The target is the ChsH2 rubredoxin-like zinc ribbon domain-containing protein from Nitrososphaerota, possibly shown as a single domain.

Target sequence: MRKFYDFIRRGEFRVAVCKNCGKKIWPPSEFCCDCFFATSLEKIETTGTLIECTTSHIYDSEDLYGVVDMQGIKLIGSVSGNTVPGTKVRMVECGIRESGCLFYHFDTCIRQSSC

The starting binder, a 70-residue minibinder: QSKSALIRIILALALQNRGHPVNPAIPFPDPGEDEEEGVERIRRYFSNYSKEDQEELIRVYREAVRQANQ

Structure prediction before any mutation:
Amino acid sequence: MRKFYDFIRRGEFRVAVCKNCGKKIWPPSEFCCDCFFATSLEKIETTGTLIECTTSHIYDSEDLYGVVDMQGIKLIGSVSGNTVPGTKVRMVECGIRESGCLFYHFDTCIRQSSC
Amino acid sequence: QSKSALIRIILALALQNRGHPVNPAIPFPDPGEDEEEGVERIRRYFSNYSKEDQEELIRVYREAVRQANQ
């Protein structure tokens, strides 16, 4: 979906929301899978819960990688090295790199006062 | 900590590295006991992706399996 990439390139995370039923659609799609109405890209609360993560660093990264349940959608992104499953986290950065790599960075809410 | 969870994360990251948003809750191929069976599951499960994307997933899968075996 081209509009999603326009937003994420600016560091803005958006999710498709059905205009009829309000279902969040991830990955983003132009049409709702349940009722086939059009979707719009909407802001979403970026707090969530770390469900699982790698126990060692991969790709020579200082961060671990994990699965986050963010307001009912599941994402994979980098998390701080001291974060464990069950921890409340917030997406603190997102984008697309020159290589075309999508990324989402999460940090613990303890260090983020806005949680 | 399971090998299956690690491989799922690695495959999802490989897709994101190629610019694809991913829902990691969908079932990904289990590593199984046979590396070539896992490769076949990747080809089948990700058949809607480009051949180039599929080959990258297979390359990453083989590397992850070999590291997990040592």
């Amino acid at each position: 979906m081209r509009k999603f990439y326009d937003f994420i390139r600016r560091g803005e995370f958006r999710v498709a929301v059905c205009k009829n039923c309000g279902k969040k659609i991830w990955p983003p799609s132009e049409f709702c899978c349940d009722c086939f109405f059009a979707t719009s890209l909407e802001k979403i609360e970026t707090t969530g819960t770390l469900i699982e993560c790698t126990t060692s660093h991969i790709y020579d990264s200082e961060d671990l990688y994990g699965v986050v349940d963010m307001q009912g959608i599941k994402l994979i992104g980098s998390v701080s090295g001291n974060t464990v499953p069950g921890t409340k986290v917030r997406m603190v950065e997102c984008g697309i790199r020159e290589s075309g790599c999508l990324f989402y960075h999460f940090d613990t809410c303890i260090r983020q006062s806005s949680c | 900590q399971s090998k299956s969870a690690l491989i799922r994360i690695i495959l999802a990251l490989a897709l994101q590295n190629r610019g694809h948003p991913v829902n990691p809750a969908i079932p990904f191929p289990d590593p199984g006991e046979d590396e070539e069976e896992g490769v076949e599951r990747i080809r089948r499960y990700f058949s809607n992706y480009s051949k180039e994307d599929q080959e990258e997933l297979i390359r990453v899968y083989r590397e992850a399996v070999r590291q997990a075996n040592q």

All structures and outcomes here are computed, not measured: each verdict sums up how a structure prediction model sees the interface, and none is a laboratory result.

What happens when two binder positions take on larger aromatic side chains, through the mutations Leu13Tyr and Pro21Trp? In the starting design, which serves as the incumbent, helix residue Leu13 touches the target's Tyr59, Tyr65 and Ile76, while loop residue Pro21 lies against its Trp26, Pro27, Pro28 and Leu102. The modelled interface deteriorates, and the incumbent stays. Tyr13 keeps its neighbors and Trp21 even adds Phe4 and a hydrogen bond to Tyr5, but the binder's Gly19 loses its backbone hydrogen bonds to the target's Tyr5 and Gly100. Perhaps the added bulk disturbs that pairing; the two mutations are not separated.

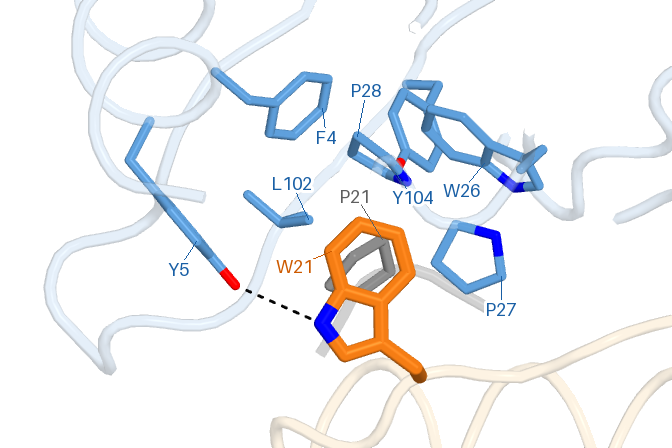
Leu13Tyr and Pro21Trp variant, close-up of Pro21Trp with target residues including Phe4, Tyr5, Trp26 and Leu102; the old side chain is gray, the new one orange and the target blue. Throughout, dashed lines are the polar contacts of just the one model drawn; the discussion ignores those that don't recur across predictions.

Can the incumbent take Gln1Met, Ile9Lys and Pro24Ala together? Gln1 only grazes the target's Thr55, Ile9 sits on Cys53 and Thr54, and Pro24 covers Val67, Lys74, Leu75 and Ile76. The calculation sees no real difference, so none of the three is kept. Lys9 forms a salt bridge with the target's Glu52, as opposite charges allow, and Ala24 still reaches all four of proline's neighbors. Any gain from the new charge pair may be offset elsewhere.

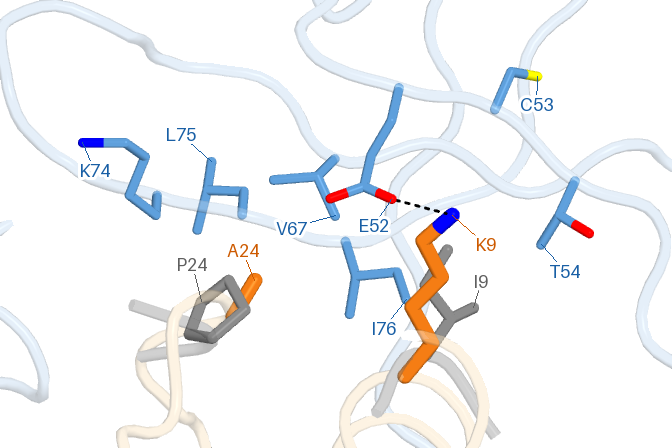
Close-up of Ile9Lys and Pro24Ala, with target residues including Glu52, Thr54, Val67 and Lys74.

How does the interface respond to Arg8Asn, Arg18Leu and Gly19Met? Arg8 holds a salt bridge with the target's Glu52, Arg18 lies near Gly100, and Gly19 pairs through its backbone with Tyr5 and Gly100. This variant is strongly disfavored by the calculation, and the incumbent stands. Asn8 has no charge to offer Glu52 and makes no lasting contact. Met19 reaches Tyr5, Ile96, Gly100 and Cys101, but the backbone bond to Gly100 is gone. Losing the salt bridge probably hurts, though three mutations share the blame.

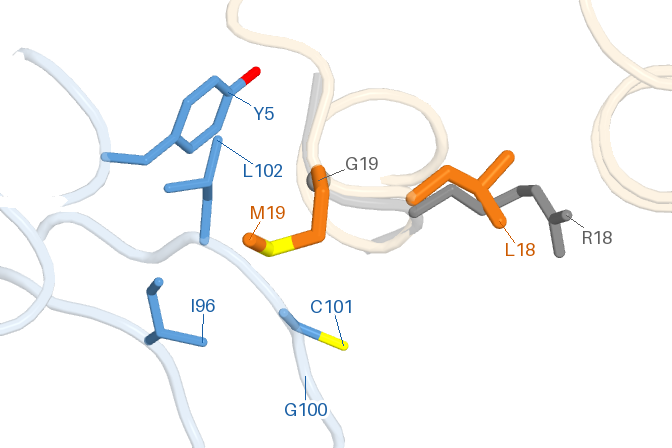
Close-up of Gly19Met and Arg18Leu, with target residues including Tyr5, Ile96, Gly100 and Cys101.

What if Leu13 becomes an acid, in a variant carrying Leu13Glu, Asn17Ser and Arg18Asn? Leu13 touches the target's Tyr59, Tyr65 and Ile76; Asn17 and Arg18 make only passing contact around Tyr59, Gly100 and Cys101. The variant is predicted to bind much more weakly, and it is dropped. Glu13 still meets both tyrosines but loses Ile76, while Ser17 and Asn18 sit much as their predecessors did. A charged side chain is probably a poor match for this largely aromatic and greasy patch, although the trio is untested piece by piece.

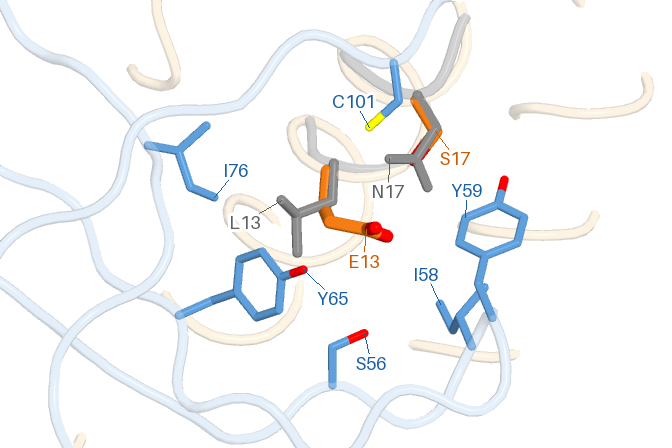
Close-up of Leu13Glu and Asn17Ser, with target residues including Tyr59, Tyr65, Ile76 and Cys101.

Now to the binder's third helix: what do Glu63Ala and Gln67Glu do, at two positions where the incumbent has no lasting contact with the target? The modelled interface improves, and both mutations are carried forward. Glu67 hydrogen-bonds to the target's Ser56 and to the backbone of His57, and Ala63 now rests on Ile58. An acid is a good hydrogen-bond acceptor, which suits these partners, but this variant alone cannot divide the credit.

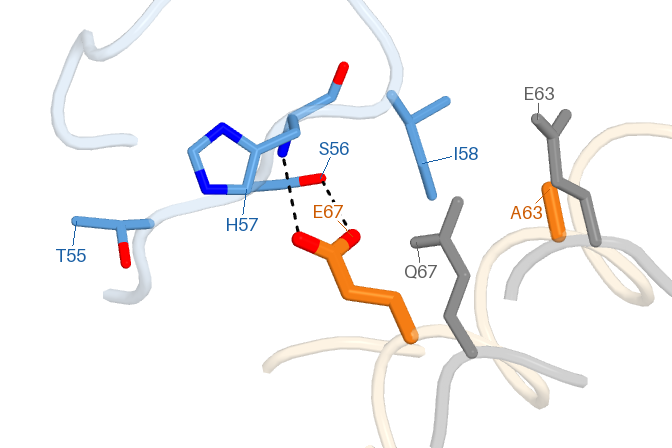
Close-up of Gln67Glu and Glu63Ala, with the target's Thr55, Ser56, His57 and Ile58.

Does position 67 need that acid, or would a greasy side chain serve? The mutation is Glu67Val, replacing the residue that bonds to the target's Ser56 and His57. It is computed to be unfavorable, so Glu67 remains. Val67 makes no lasting contact, and Ala63 also lets go of Ile58. Valine's side chain cannot hydrogen-bond, which likely explains much of the loss and suggests that Glu67 matters to the incumbent.

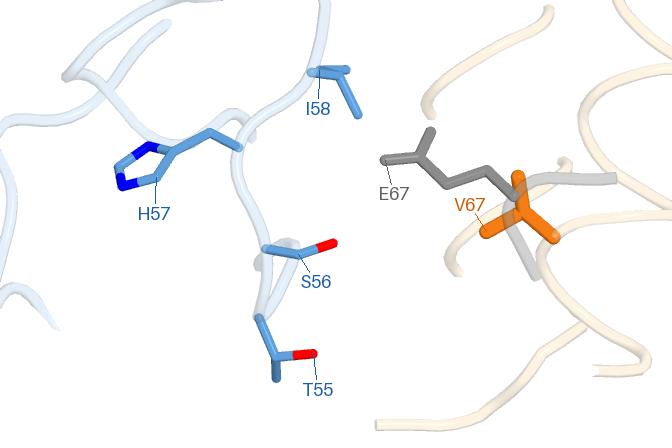
Close-up of Glu67Val, with the target's Thr55, Ser56, His57 and Ile58.

Near the start of the first helix, Leu6 rests against the target's Thr54. What does Leu6His do? The variant is predicted to bind more tightly, and His6 joins the incumbent. It hydrogen-bonds to Thr54 and also touches Ser56. Histidine can pair with a threonine's hydroxyl where leucine cannot, a likely reason for the gain, even though Gln1 gives up its own contacts with Thr54.

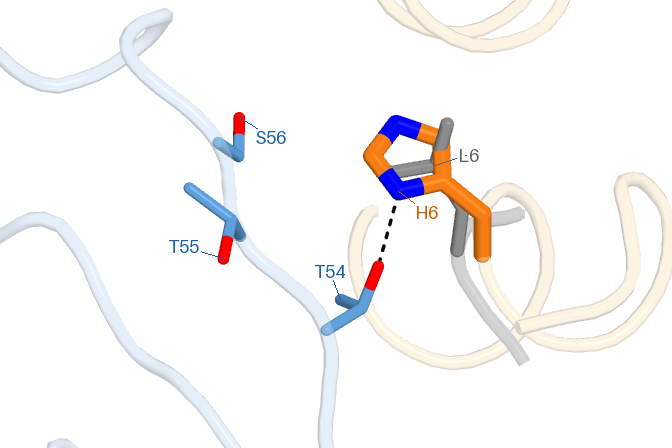
Close-up of Leu6His, with the target's Thr54, Thr55 and Ser56.

What follows from Asn17Gln together with His20Phe? Asn17 touches the target's Tyr59 and Cys101, and His20 makes light contact with Tyr5 and Leu102. The verdict hardly moves, and the incumbent is retained. Both new side chains meet the same target residues as before. Elsewhere, the binder's Gln16 loses its packing against Ile76 and Tyr104, while Asn23 gains a hydrogen bond to the backbone of Trp26; these shifts may roughly cancel.

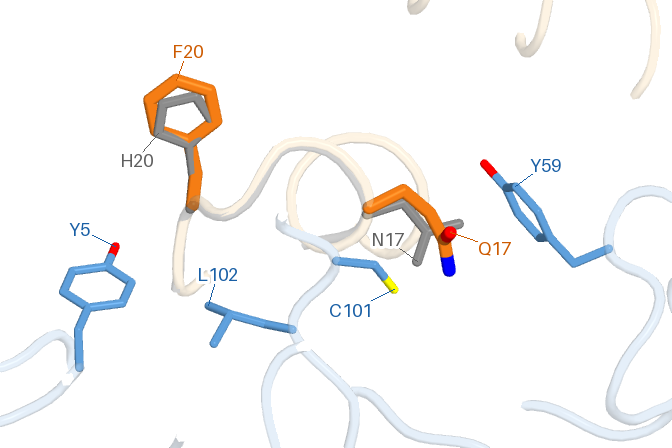
Close-up of Asn17Gln and His20Phe, with the target's Tyr5, Tyr59, Cys101 and Leu102.

Asn23 lies in the loop after the first helix, against the target's Pro27. How does that loop take Asn23Pro? The modelled interface deteriorates sharply, and Asn23 stays. Pro23 makes no lasting contact, Gly19 loses its backbone pairing with Gly100, and Pro21 lets go of Phe4 and Pro28. Proline is rigid, so it may force the loop into a shape that spoils its neighbors' contacts too.

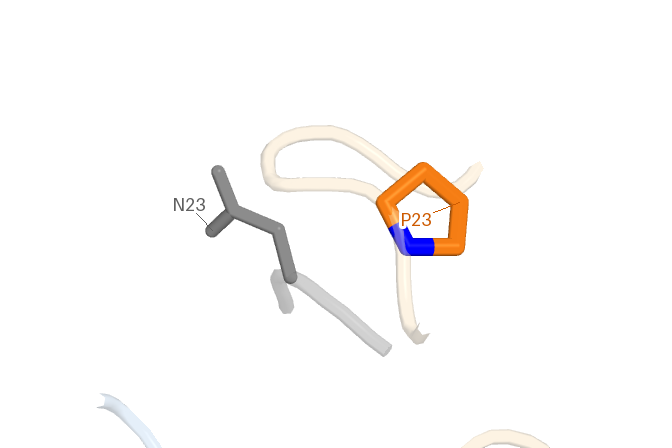
Close-up of Asn23Pro, with the old binder laid onto the new pose; no target residue is close enough to be drawn.

If valine is one greasy test of position 67, what about a larger one, Glu67Ile? In the current incumbent, Glu67 hydrogen-bonds to the target's Ser56 and to the backbones of His57 and Ile58. The mutation is disfavored by the calculation and goes no further. Ile67 does touch His57, but every one of those hydrogen bonds disappears. As with valine, the missing polar group is the likely cause, and extra size does not make up for it.

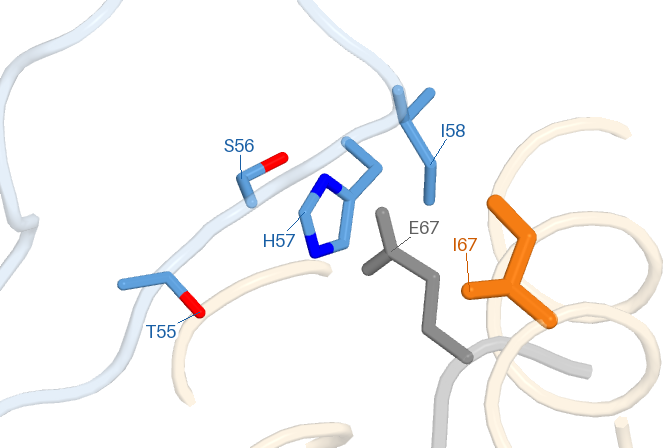
Close-up of Glu67Ile, with the target's Thr55, Ser56, His57 and Ile58.

What does Asn17Gln do on its own, at the helix position facing the target's Tyr59 and Cys101? The prediction is essentially level, and the incumbent keeps Asn17. Gln17 touches the same two residues. The side chains share an amide group and differ only modestly in length, so a near-tie is unsurprising.

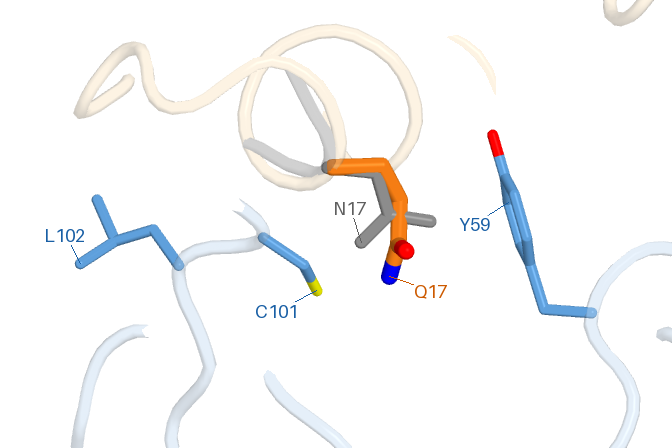
Close-up of Asn17Gln, with the target's Tyr59, Cys101 and Leu102.

And Ile26Ala, in a loop where the incumbent's side chain has no lasting contact with the target? The calculation is indifferent, and Ile26 remains. Ala26 makes no contact either, which fits a position that plays little direct part in the interface.

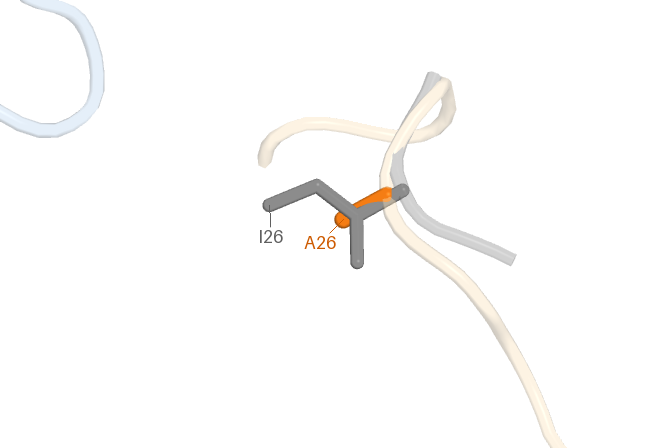
Close-up of Ile26Ala; no target residue is close enough to be drawn.

How does the first helix handle an acid at position 10, in a variant with Ile10Glu and Val22Ile? Ile10 lies on the target's Thr54 and Ser56, while Val22 bonds through its backbone to Trp26. The pair is computed to be unfavorable and is set aside. Glu10 hydrogen-bonds to Ser56 and Ile22 keeps the backbone bond, yet Glu67 loses its hydrogen bond to that same serine. Two acids near one serine may compete or repel, though Val22Ile cannot be cleared of a share.

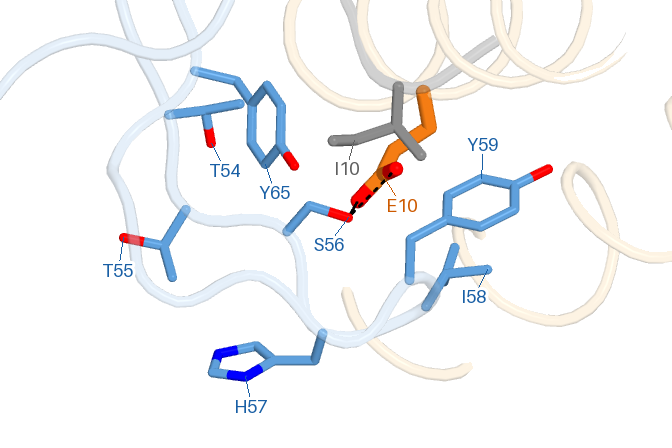
Close-up of Ile10Glu, with target residues including Thr54, Ser56, Ile58 and Tyr59.

Taken alone, what does His20Phe do beside the target's Tyr5 and Leu102, which His20 only lightly meets? The modelled interface stays about where it was, and His20 is kept. Phe20 has the same light contact. A position so loosely engaged probably has little to gain from a change of ring.

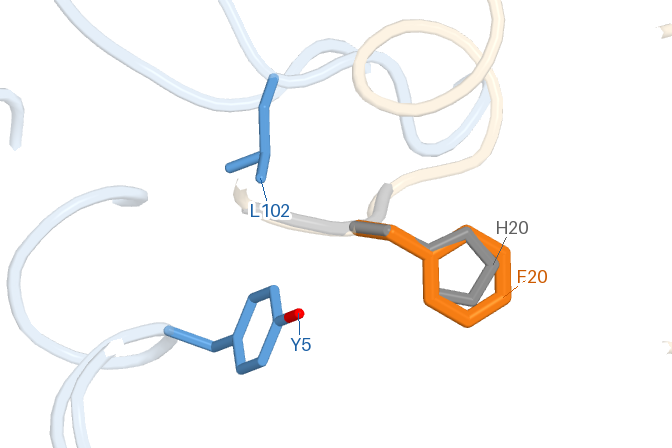
Close-up of His20Phe, with the target's Tyr5 and Leu102.

Leu13 still touches the target's Tyr59, Tyr65 and Ile76. Can an uncharged polar side chain stand in, through Leu13Gln? The result is a near-tie, and the incumbent is unchanged. Gln13 keeps only Tyr65, while Ile9 gains Ile76 and Ile10 gains Tyr65, which may compensate. Polarity by itself therefore seems tolerable here, leaving charge as a plausible problem in the earlier glutamate variant.

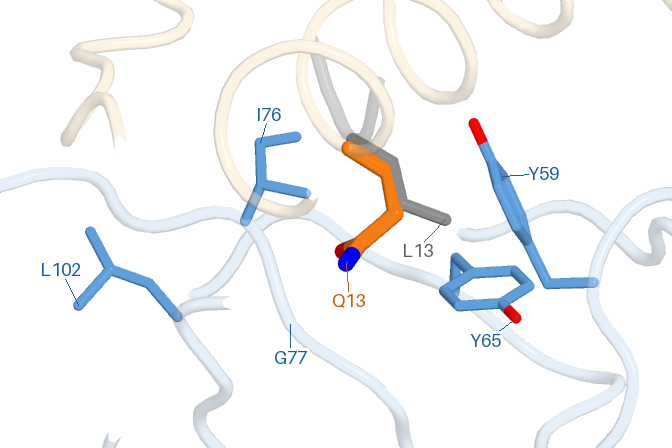
Close-up of Leu13Gln, with target residues including Tyr59, Tyr65, Ile76 and Leu102.

What if Asn17Gln returns alongside two loop mutations, Gly32Glu and Glu33Val? Asn17 touches the target's Tyr59 and Cys101; Gly32 and Glu33 have no lasting contact. This variant is favored by the calculation, and all three mutations enter the incumbent. Gln17 meets the same residues as before, and neither loop residue reaches the target. Ile9 gains Val67 and Ile76, but the contacts do not show why. Since Asn17Gln alone is neutral, the loop changes or the combination seem to matter.

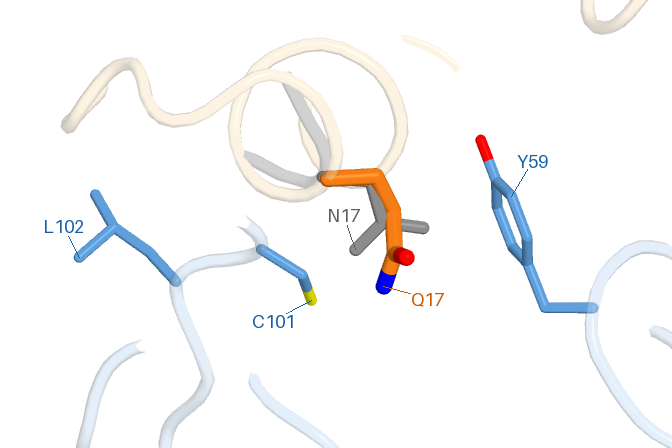
Close-up of Asn17Gln, with the target's Tyr59, Cys101 and Leu102.

How does Pro24Ile fare where Pro24 covers the target's Val67, Lys74, Leu75 and Ile76? It is predicted to bind more weakly, and Pro24 stays. Ile24 loses Leu75, and Ile9 loses Ile76. The bulkier, branched side chain may fit less well here, whereas the smaller alanine, tried in company, is tolerated.

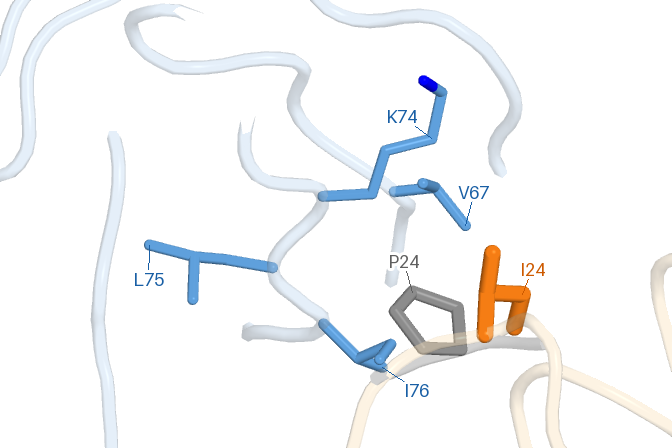
Close-up of Pro24Ile, with the target's Val67, Lys74, Leu75 and Ile76.

The best design overall is thus the incumbent carrying Leu6His, Asn17Gln, Gly32Glu, Glu33Val, Glu63Ala and Gln67Glu, and it is predicted to bind far more tightly than the starting binder.

Final sequence: QSKSAHIRIILALALQQRGHPVNPAIPFPDPEVDEEEGVERIRRYFSNYSKEDQEELIRVYRAAVREANQ

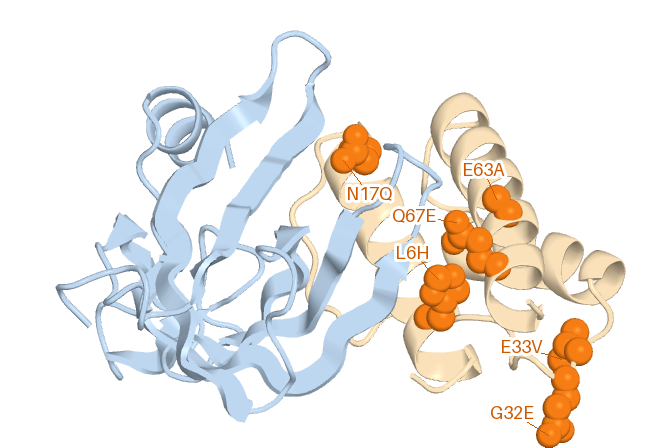
The whole final complex, with the target pale blue, the binder pale orange and the side chains that differ from the start shown as orange spheres.

So what does this target want from a binder? The predictions favor a first helix that lays greasy residues at positions 9, 10, 12 and 13 over the target's Thr54, Tyr59, Tyr65 and Ile76, though lysine at 9 is tolerated in company. Position 6 favors histidine, able to hydrogen-bond to Thr54. Position 8 probably wants a positive charge for Glu52, though its loss is seen only among other mutations. Position 13 accepts leucine or glutamine, while glutamate there is best avoided, with the same caution. Position 17 takes asparagine or glutamine equally.

In the following loop, the predictions favor keeping Gly19, whose backbone pairs with the target, a compact residue at 24, and no proline at 23. On the third helix, position 67 calls most clearly for glutamate, facing Ser56 and the backbone beside it: both greasy replacements lose those bonds and fare worse. A small alanine at 63 sits well against Ile58, though its own contribution is never isolated. And positions 32 and 33 are a reminder that a prediction can shift without any new contact at the mutated residues to explain it.